Changing a nanobody against a stress-response barrel protein

The target is a stress-response A/B barrel domain-containing protein from Actinomycetospora, possibly just one domain of it. Its site combines loops, helix surfaces and neighbouring strands. The structures described here, like every gain, loss or tie, are computational estimates rather than measurements.

Target sequence: MAVTHVVTFSWVEGTSAATVEGILANLQEWIDRKEGLEGLTAWQAGPDLGVNEGNASFAVSASFTDRDAYLRYRDHPEHKKIIAEQIAPLIAARSAVQFEH

Starting nanobody: QVQLVESGGGPVEAGGSLRLSCAASGRTADKYNYAWFRQAPGKEREFLSVLLASGKSISIADSVKGRFTMSRDPAKITVYLQMNGLKPEDTAVYYCAARRALGSLGDLIGEREFDWGQGTQVTVSS

Here is the predicted structure of the unmutated complex.
Amino acid sequence: MAVTHVVTFSWVEGTSAATVEGILANLQEWIDRKEGLEGLTAWQAGPDLGVNEGNASFAVSASFTDRDAYLRYRDHPEHKKIIAEQIAPLIAARSAVQFEH
Amino acid sequence: QVQLVESGGGPVEAGGSLRLSCAASGRTADKYNYAWFRQAPGKEREFLSVLLASGKSISIADSVKGRFTMSRDPAKITVYLQMNGLKPEDTAVYYCAARRALGSLGDLIGEREFDWGQGTQVTVSS
Repeated sequence: MAVTHVVTFSWVEGTSAATVEGILANLQEWIDRKEGLEGLTAWQAGPDLGVNEGNASFAVSASFTDRDAYLRYRDHPEHKKIIAEQIAPLIAARSAVQFEH
Repeated sequence: QVQLVESGGGPVEAGGSLRLSCAASGRTADKYNYAWFRQAPGKEREFLSVLLASGKSISIADSVKGRFTMSRDPAKITVYLQMNGLKPEDTAVYYCAARRALGSLGDLIGEREFDWGQGTQVTVSS
């Protein structure tokens, strides 16, 4: 069963667009190396468009061949490092779901 | 869960320097990430920089890059913002903020709030 992971973030107020673009670039660079990411079939991320009130600030959507591929992505050392050093220090809120399809 | 007291603000001439201090107290202050923010009159609060519990400094706002440097003392109870080449647009209330470092985003339960200091005024005259 294929798995899709969707997560949204809201950044702490005052987080600059340049800081967010740097986080996105680091995530993209990690994904592009493709090391230890077998079964990753799609990945996209970016800031909210800003056209609707009440939205989160940023989203990642990723798809996988199976649940084990998602777990490898989730537990990947580079993913954890980016989270601990760049995302977690600036996050106000997070919401996420993983579903089979 | 930590208490934060900022100091070192005040008037300064353009081109001058200031060092802001943030004294942290609390049982596990060494397990916290620390950040500096500022808020100019009539503007939204601006994030400047964060110092991880490990001592690594990451994220500095482009508006102050090359001029402001964040650091801490070896005991991890005082955090500093060294401000050089000050400009009138740096006039703001500067806030120290702190919150417990996360091991992973799965540790996030509900909304995470910073512990905030009361702020210190920096006024840069031309």

Numbering runs sequentially along each chain, not by an antibody scheme. All changes are in the nanobody, whose binding loops are CDR1, CDR2 and CDR3. Each variant is compared with the parent sequence, the best design up to that point.

Problem. What happens with Leu52Tyr and Ser59Asn in CDR2, plus Arg112Leu in CDR3?

Solution. The variant is predicted to diminish binding. In the parent sequence, Leu52 rests on the target's Glu85 and Pro89, Ser59 has no steady partner, and Arg112 forms a backbone hydrogen bond with target Ala92. Tyrosine may be too bulky, but the variant's placement is too uncertain to tell.

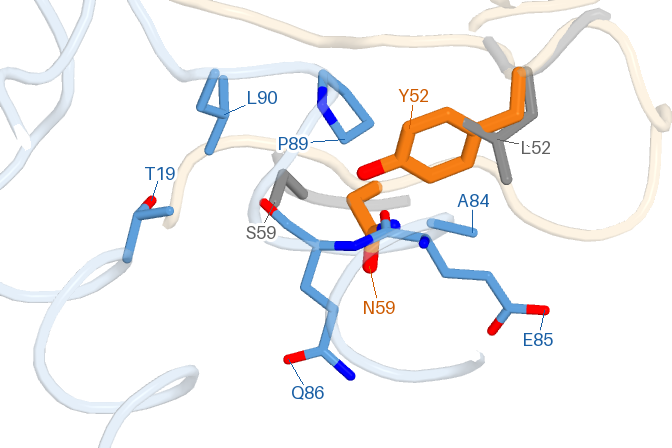
Leu52Tyr and Ser59Asn overlaid on the parent pose near target Thr19, Glu85 and Pro89, with old side chains gray, new ones orange and target residues blue. Each close-up shows one of several predicted models, with close polar atoms joined by dashes; some don't hold up in repeat predictions, and the text doesn't count them.

Problem. How do Leu105Val and Phe114Tyr, both in CDR3, fare?

Solution. They bring a predicted loss. Leu105 lies against the target's Phe9, Ile83, Ala88 and Arg94, and Phe114 against its Val12. Valine shortens the reach into a largely hydrophobic patch, while tyrosine adds a polar hydroxyl. Either could matter, as no reliable pose emerges.

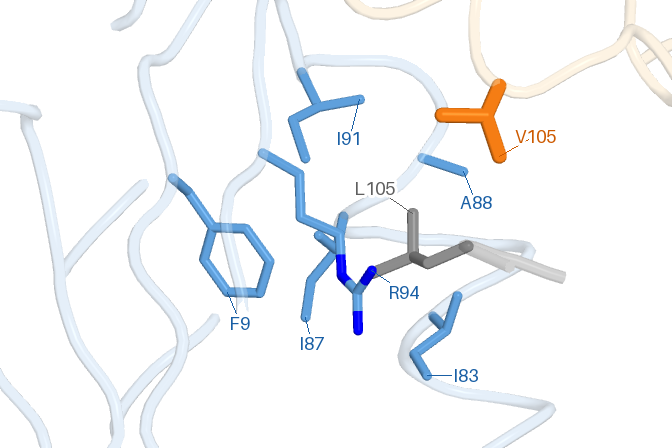
Leu105Val overlaid on the parent pose beside target Phe9, Ile83, Ala88 and Arg94.

Problem. What about Arg99Lys with Leu105Pro in CDR3?

Solution. Predicted binding falls. Arg99 hydrogen-bonds to the target backbone at Ala88, Pro89 and Ile91, a spread that lysine's single amino group would struggle to cover. Proline constrains the loop and lacks leucine's reach. These remain inferences, since the variant cannot be placed with confidence.

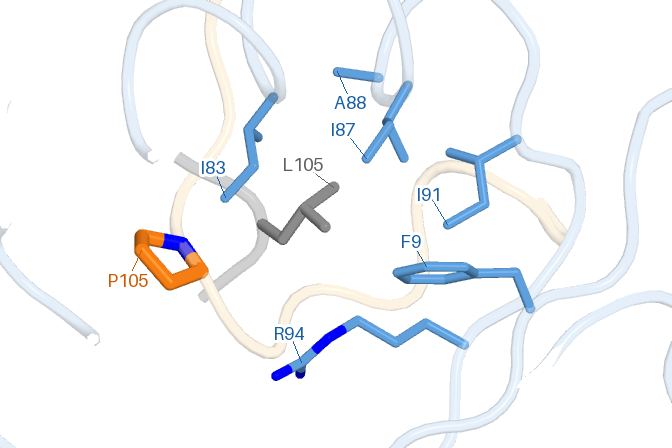
Leu105Pro overlaid on the parent pose among target Phe9, Ile83 and Ile91.

Problem. Suppose CDR2 takes Lys56Tyr and Ile58Ser, and CDR3 takes Leu102Tyr. What follows?

Solution. The result is a predicted loss. Lys56 forms a salt bridge with target Glu85, though it also sits near the like-charged Lys81. Ile58 touches Glu85 too, and Leu102 touches Ala88. Tyrosine cannot keep that bridge and serine offers less surface, but the new contacts are unresolved.

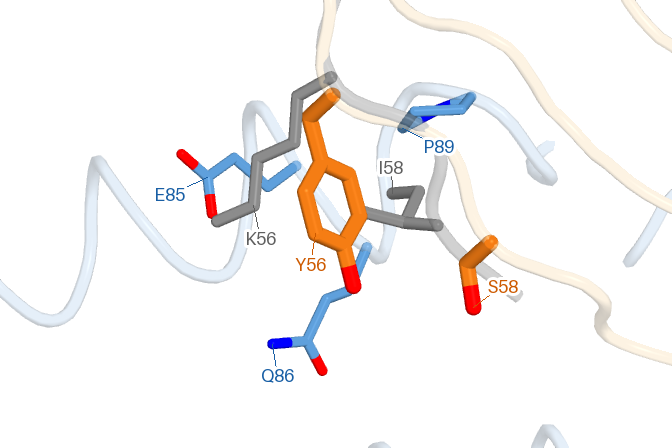
Lys56Tyr and Ile58Ser overlaid on the parent pose near target Glu85, Gln86 and Pro89.

Problem. What does Leu52Trp in CDR2 do alongside Leu105Asp in CDR3?

Solution. This pair is predicted to diminish binding, and yields no dependable pose. Tryptophan may crowd the target's Glu85 and Pro89. Aspartate would bring charge to the patch around its Phe9 and Ile83, where shedding water is costly.

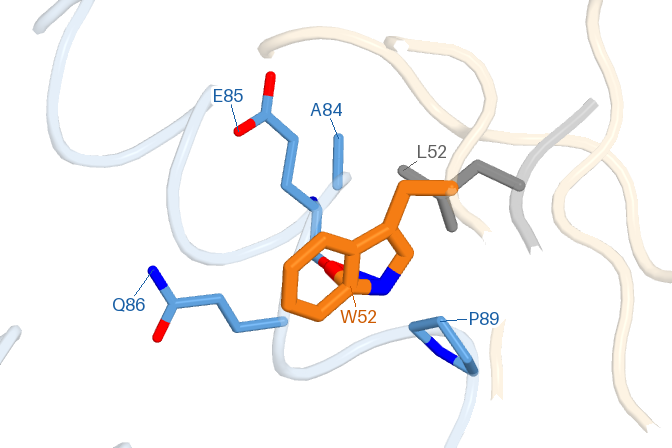
Leu52Trp with target Ala84, Glu85, Gln86 and Pro89.

Problem. And if Leu105Asp comes with Leu52His, Lys56His and Ile58Ala in CDR2?

Solution. Modelled binding weakens, and the pose is again uncertain. Besides putting charge in the hydrophobic patch, the variant replaces the CDR2 side chains that meet target Glu85. Mostly neutral histidine is probably a poor substitute for lysine in that salt bridge.

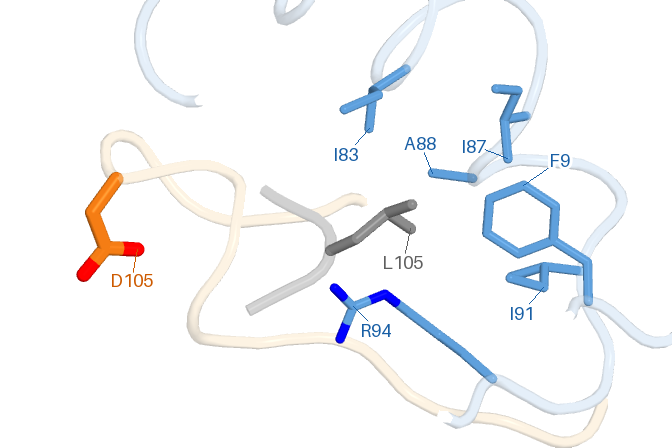
Leu105Asp overlaid on the parent pose beside target Phe9, Ile83 and Arg94.

Problem. What comes of Gly103Glu and Gly106Glu in CDR3?

Solution. They are predicted to boost binding, and both enter the parent sequence. Neither glycine had a steady contact. Glu103 still has none, while Glu106 grazes the target's Arg74 and Arg94, whose positive charges plausibly suit it. Elsewhere, nanobody Arg45 gains a salt bridge to Glu13, the Ile60 backbone bonds to Ser16, and Lys56 no longer sits close to Lys81.

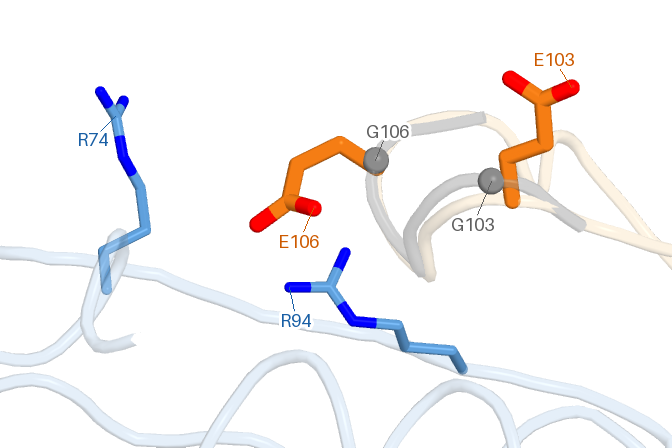
Gly106Glu and Gly103Glu with target Arg74 and Arg94.

Problem. Now take Lys56Tyr in CDR2 with Arg99Ile and Leu105Ile in CDR3. What is the effect?

Solution. There is a predicted loss, and the nanobody shifts on the target. Tyr56 gives up the salt bridge to Glu85. Ile99 cannot donate arginine's side-chain hydrogen bonds and only brushes the target loop. Ile105 keeps Phe9 and Ile83 but loses Ile87 and Ala88, suggesting that shape matters there as well as hydrophobicity.

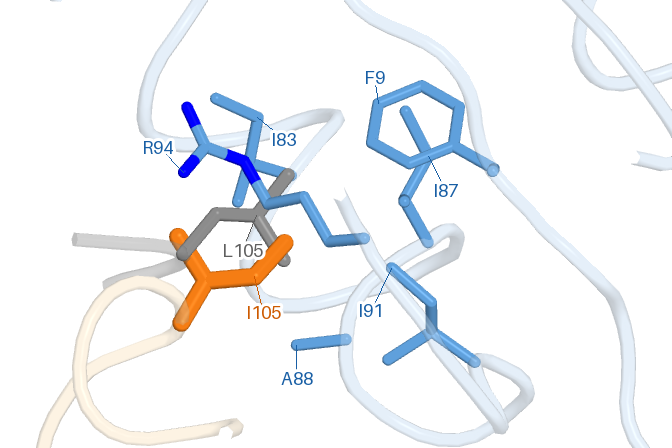
Leu105Ile among target Phe9, Ile83, Ile87 and Ala88.

Problem. Where do Leu108Ile, Glu111Arg and Arg112Met in CDR3 lead?

Solution. They give a predicted gain and are carried forward. Leu108 lay against target Ile91, Ala93 and Arg94; Ile108 rests on Arg94 and hydrogen-bonds to it through the backbone. Residue 111 remains peripheral, and Met112 keeps the backbone bond to Ala92. The backbones of Leu105 and Gly110 also gain bonds to Arg94, so CDR3 may sit better along this strand, although Arg45 loses its salt bridge.

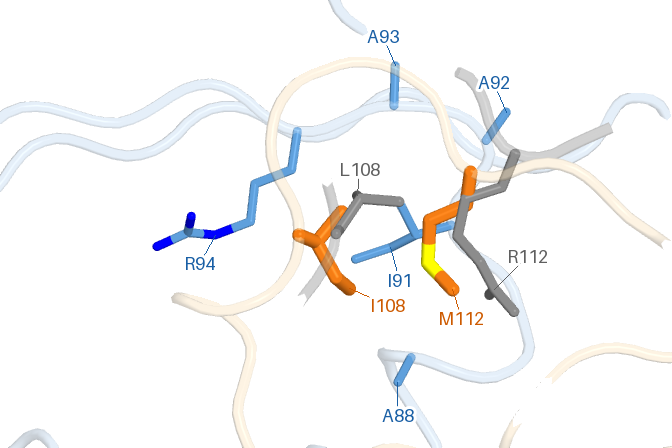
Leu108Ile and Arg112Met along target Ile91, Ala92, Ala93 and Arg94.

Problem. How does Ala29Phe in CDR1 with Glu106Gly in CDR3 compare?

Solution. Binding is predicted to diminish. Position 29 has no steady target contact either way. Glu106 leans on target Arg74, whereas glycine only skims Arg94, and Leu105 loses its backbone bond to Arg94. Removing the acid beside these arginines is the likelier cause.

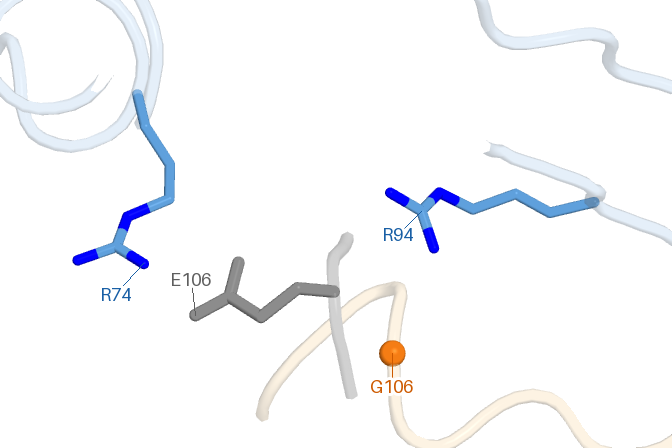
Glu106Gly near target Arg74 and Arg94.

Problem. What do Leu102Ile and Glu103Gly in CDR3 bring?

Solution. They bring a predicted loss. Residue 102 meets the target only lightly as either side chain. Glu103, which by now rests on target Ala84, leaves no steady contact as glycine. The lost packing or a floppier loop could be responsible.

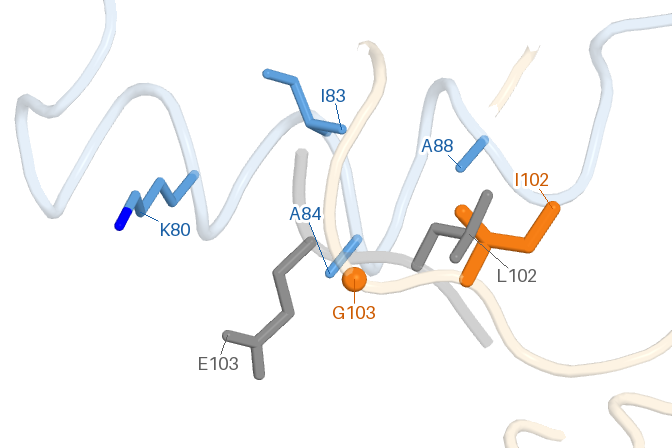
Glu103Gly and Leu102Ile beside target Lys80, Ile83, Ala84 and Ala88.

Problem. Consider Ala29Phe and Tyr32Leu in CDR1, with Leu52Thr and Ile58Leu in CDR2. What happens?

Solution. The set is predicted to boost binding and becomes the parent sequence. Neither CDR1 position contacts the target steadily. The smaller Thr52 releases Glu85 but keeps Pro89, and where Ile58 only grazed Glu85, Leu58 lies on Gln86, Pro89 and Leu90. Nanobody Asn33, Phe47 and Val50 add contacts with Pro89, Thr15 and Leu90 respectively. Better nonpolar packing seems a reasonable explanation, though no change is tested alone.

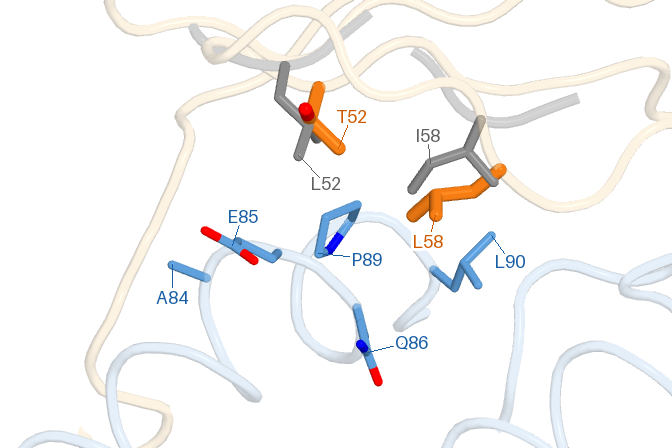
Leu52Thr and Ile58Leu near target Glu85, Gln86, Pro89 and Leu90.

Problem. What is the effect of Tyr34Phe in CDR1 and Asp107Glu in CDR3?

Solution. A predicted gain follows, and both are kept. One removes a hydroxyl and the other lengthens an acidic side chain. Neither position holds a target contact before or after, so contacts do not explain this result.

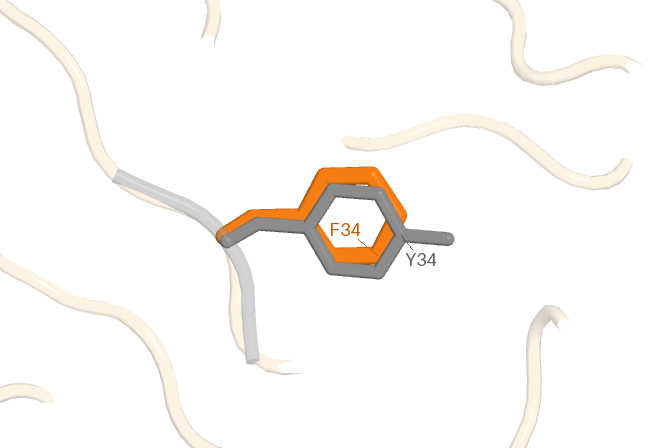
Tyr34Phe, with no target residue close enough to be drawn.

Problem. How about Ser59Arg in CDR2 with Ser104Ala in CDR3?

Solution. The predicted loss is large. In the current parent sequence, Ser59 nestles against target Thr15, Thr19 and Leu90 and hydrogen-bonds to the Ser16 backbone. Arginine merely brushes Thr19, and nanobody Val50 loses Pro89 and Leu90. Residue 104 grazes Ile83 either way, which points to a poor fit at 59.

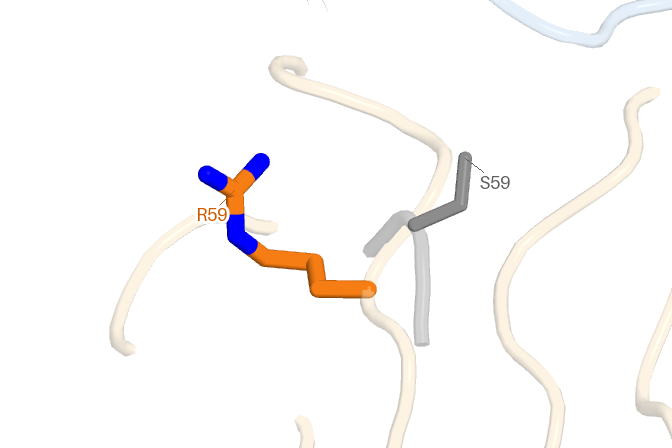
Ser59Arg, with the old binder overlaid on the new pose and no target residue close enough to be drawn.

Problem. What results from Thr52Asn in CDR2 with Leu102Met, Glu106Asp and Gly110Phe in CDR3?

Solution. Together they are predicted to diminish binding. Asn52 adds a hydrogen bond to the target's Glu85 backbone, Met102 stays peripheral, and Asp106 preserves glutamate's Arg74 contact and its salt bridge with Arg94. Phe110, however, loses glycine's backbone bond to Arg94, perhaps because the loop needs glycine's flexibility there.

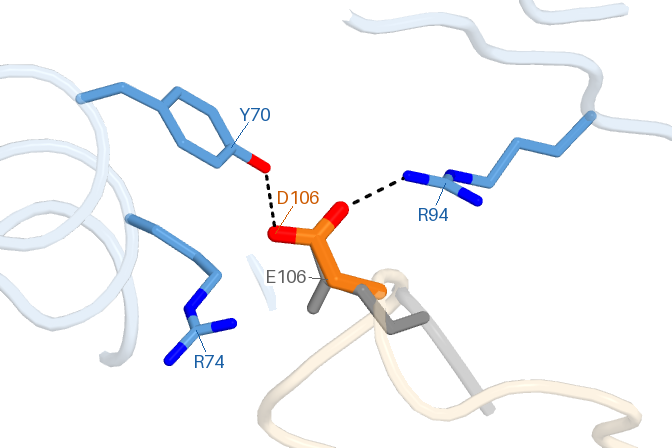
Glu106Asp with target Tyr70, Arg74 and Arg94.

Problem. What do Asn33Met in CDR1 and Ser59Leu in CDR2 do?

Solution. Predicted binding drops sharply. Met33 keeps asparagine's contact with target Pro89. Leu59 loses the bond to Ser16 and scarcely reaches Thr19, while Thr52 loses Pro89, and Val50 and Leu58 lose Leu90. As with arginine, a larger side chain appears not to fit where serine did.

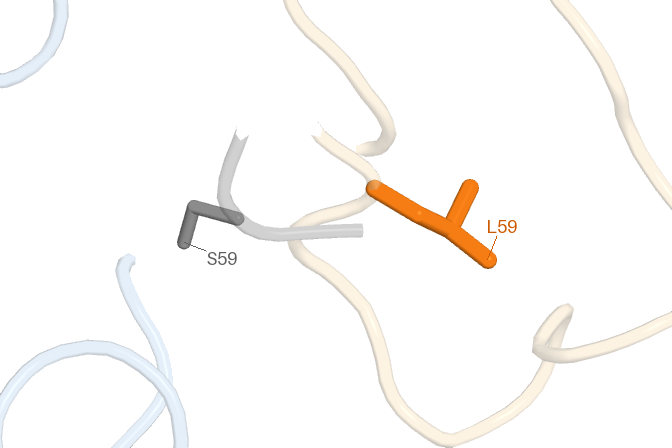
Ser59Leu, with the old binder overlaid on the new pose and no target residue close enough to be drawn.

The best design overall carries Ala29Phe, Tyr32Leu, Tyr34Phe, Leu52Thr, Ile58Leu, Gly103Glu, Gly106Glu, Asp107Glu, Leu108Ile, Glu111Arg and Arg112Met. It shows a large predicted gain over the start, with a confidently modelled interface.

Final nanobody: QVQLVESGGGPVEAGGSLRLSCAASGRTFDKLNFAWFRQAPGKEREFLSVLTASGKSLSIADSVKGRFTMSRDPAKITVYLQMNGLKPEDTAVYYCAARRALESLEEIIGRMEFDWGQGTQVTVSS

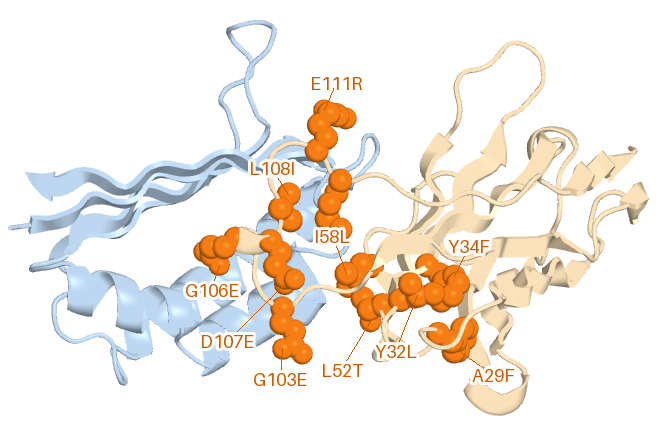
The final complex, with the target pale blue, the nanobody pale orange and side chains that differ from the start as orange spheres.

What does this target want? In CDR3, the predictions favor leucine at 105 against the target's Phe9, Ile83 and Ile87, and arginine at 99 bonding to the backbone of Ala88, Pro89 and Ile91. They favor an acid at 106 beside Arg74 and Arg94, glutamate at 103 over Ala84, and backbone bonds to Ala92 and Arg94 from a loop with Ile108, Gly110 and Met112.

Around the target's Pro89 and Leu90, they favor compact Thr52 with nonpolar Val50 and Leu58, and a small hydrogen-bonding serine at 59 beside Ser16. Nanobody Phe37, Phe47 and Phe114 cover target Val12.

Because the changes came in groups, each preference is an inference. The predictions argue most strongly against bulk at 59, and also against aromatic rings at 52 or 110, replacing Arg99 or Leu105, and returning 103 or 106 to glycine.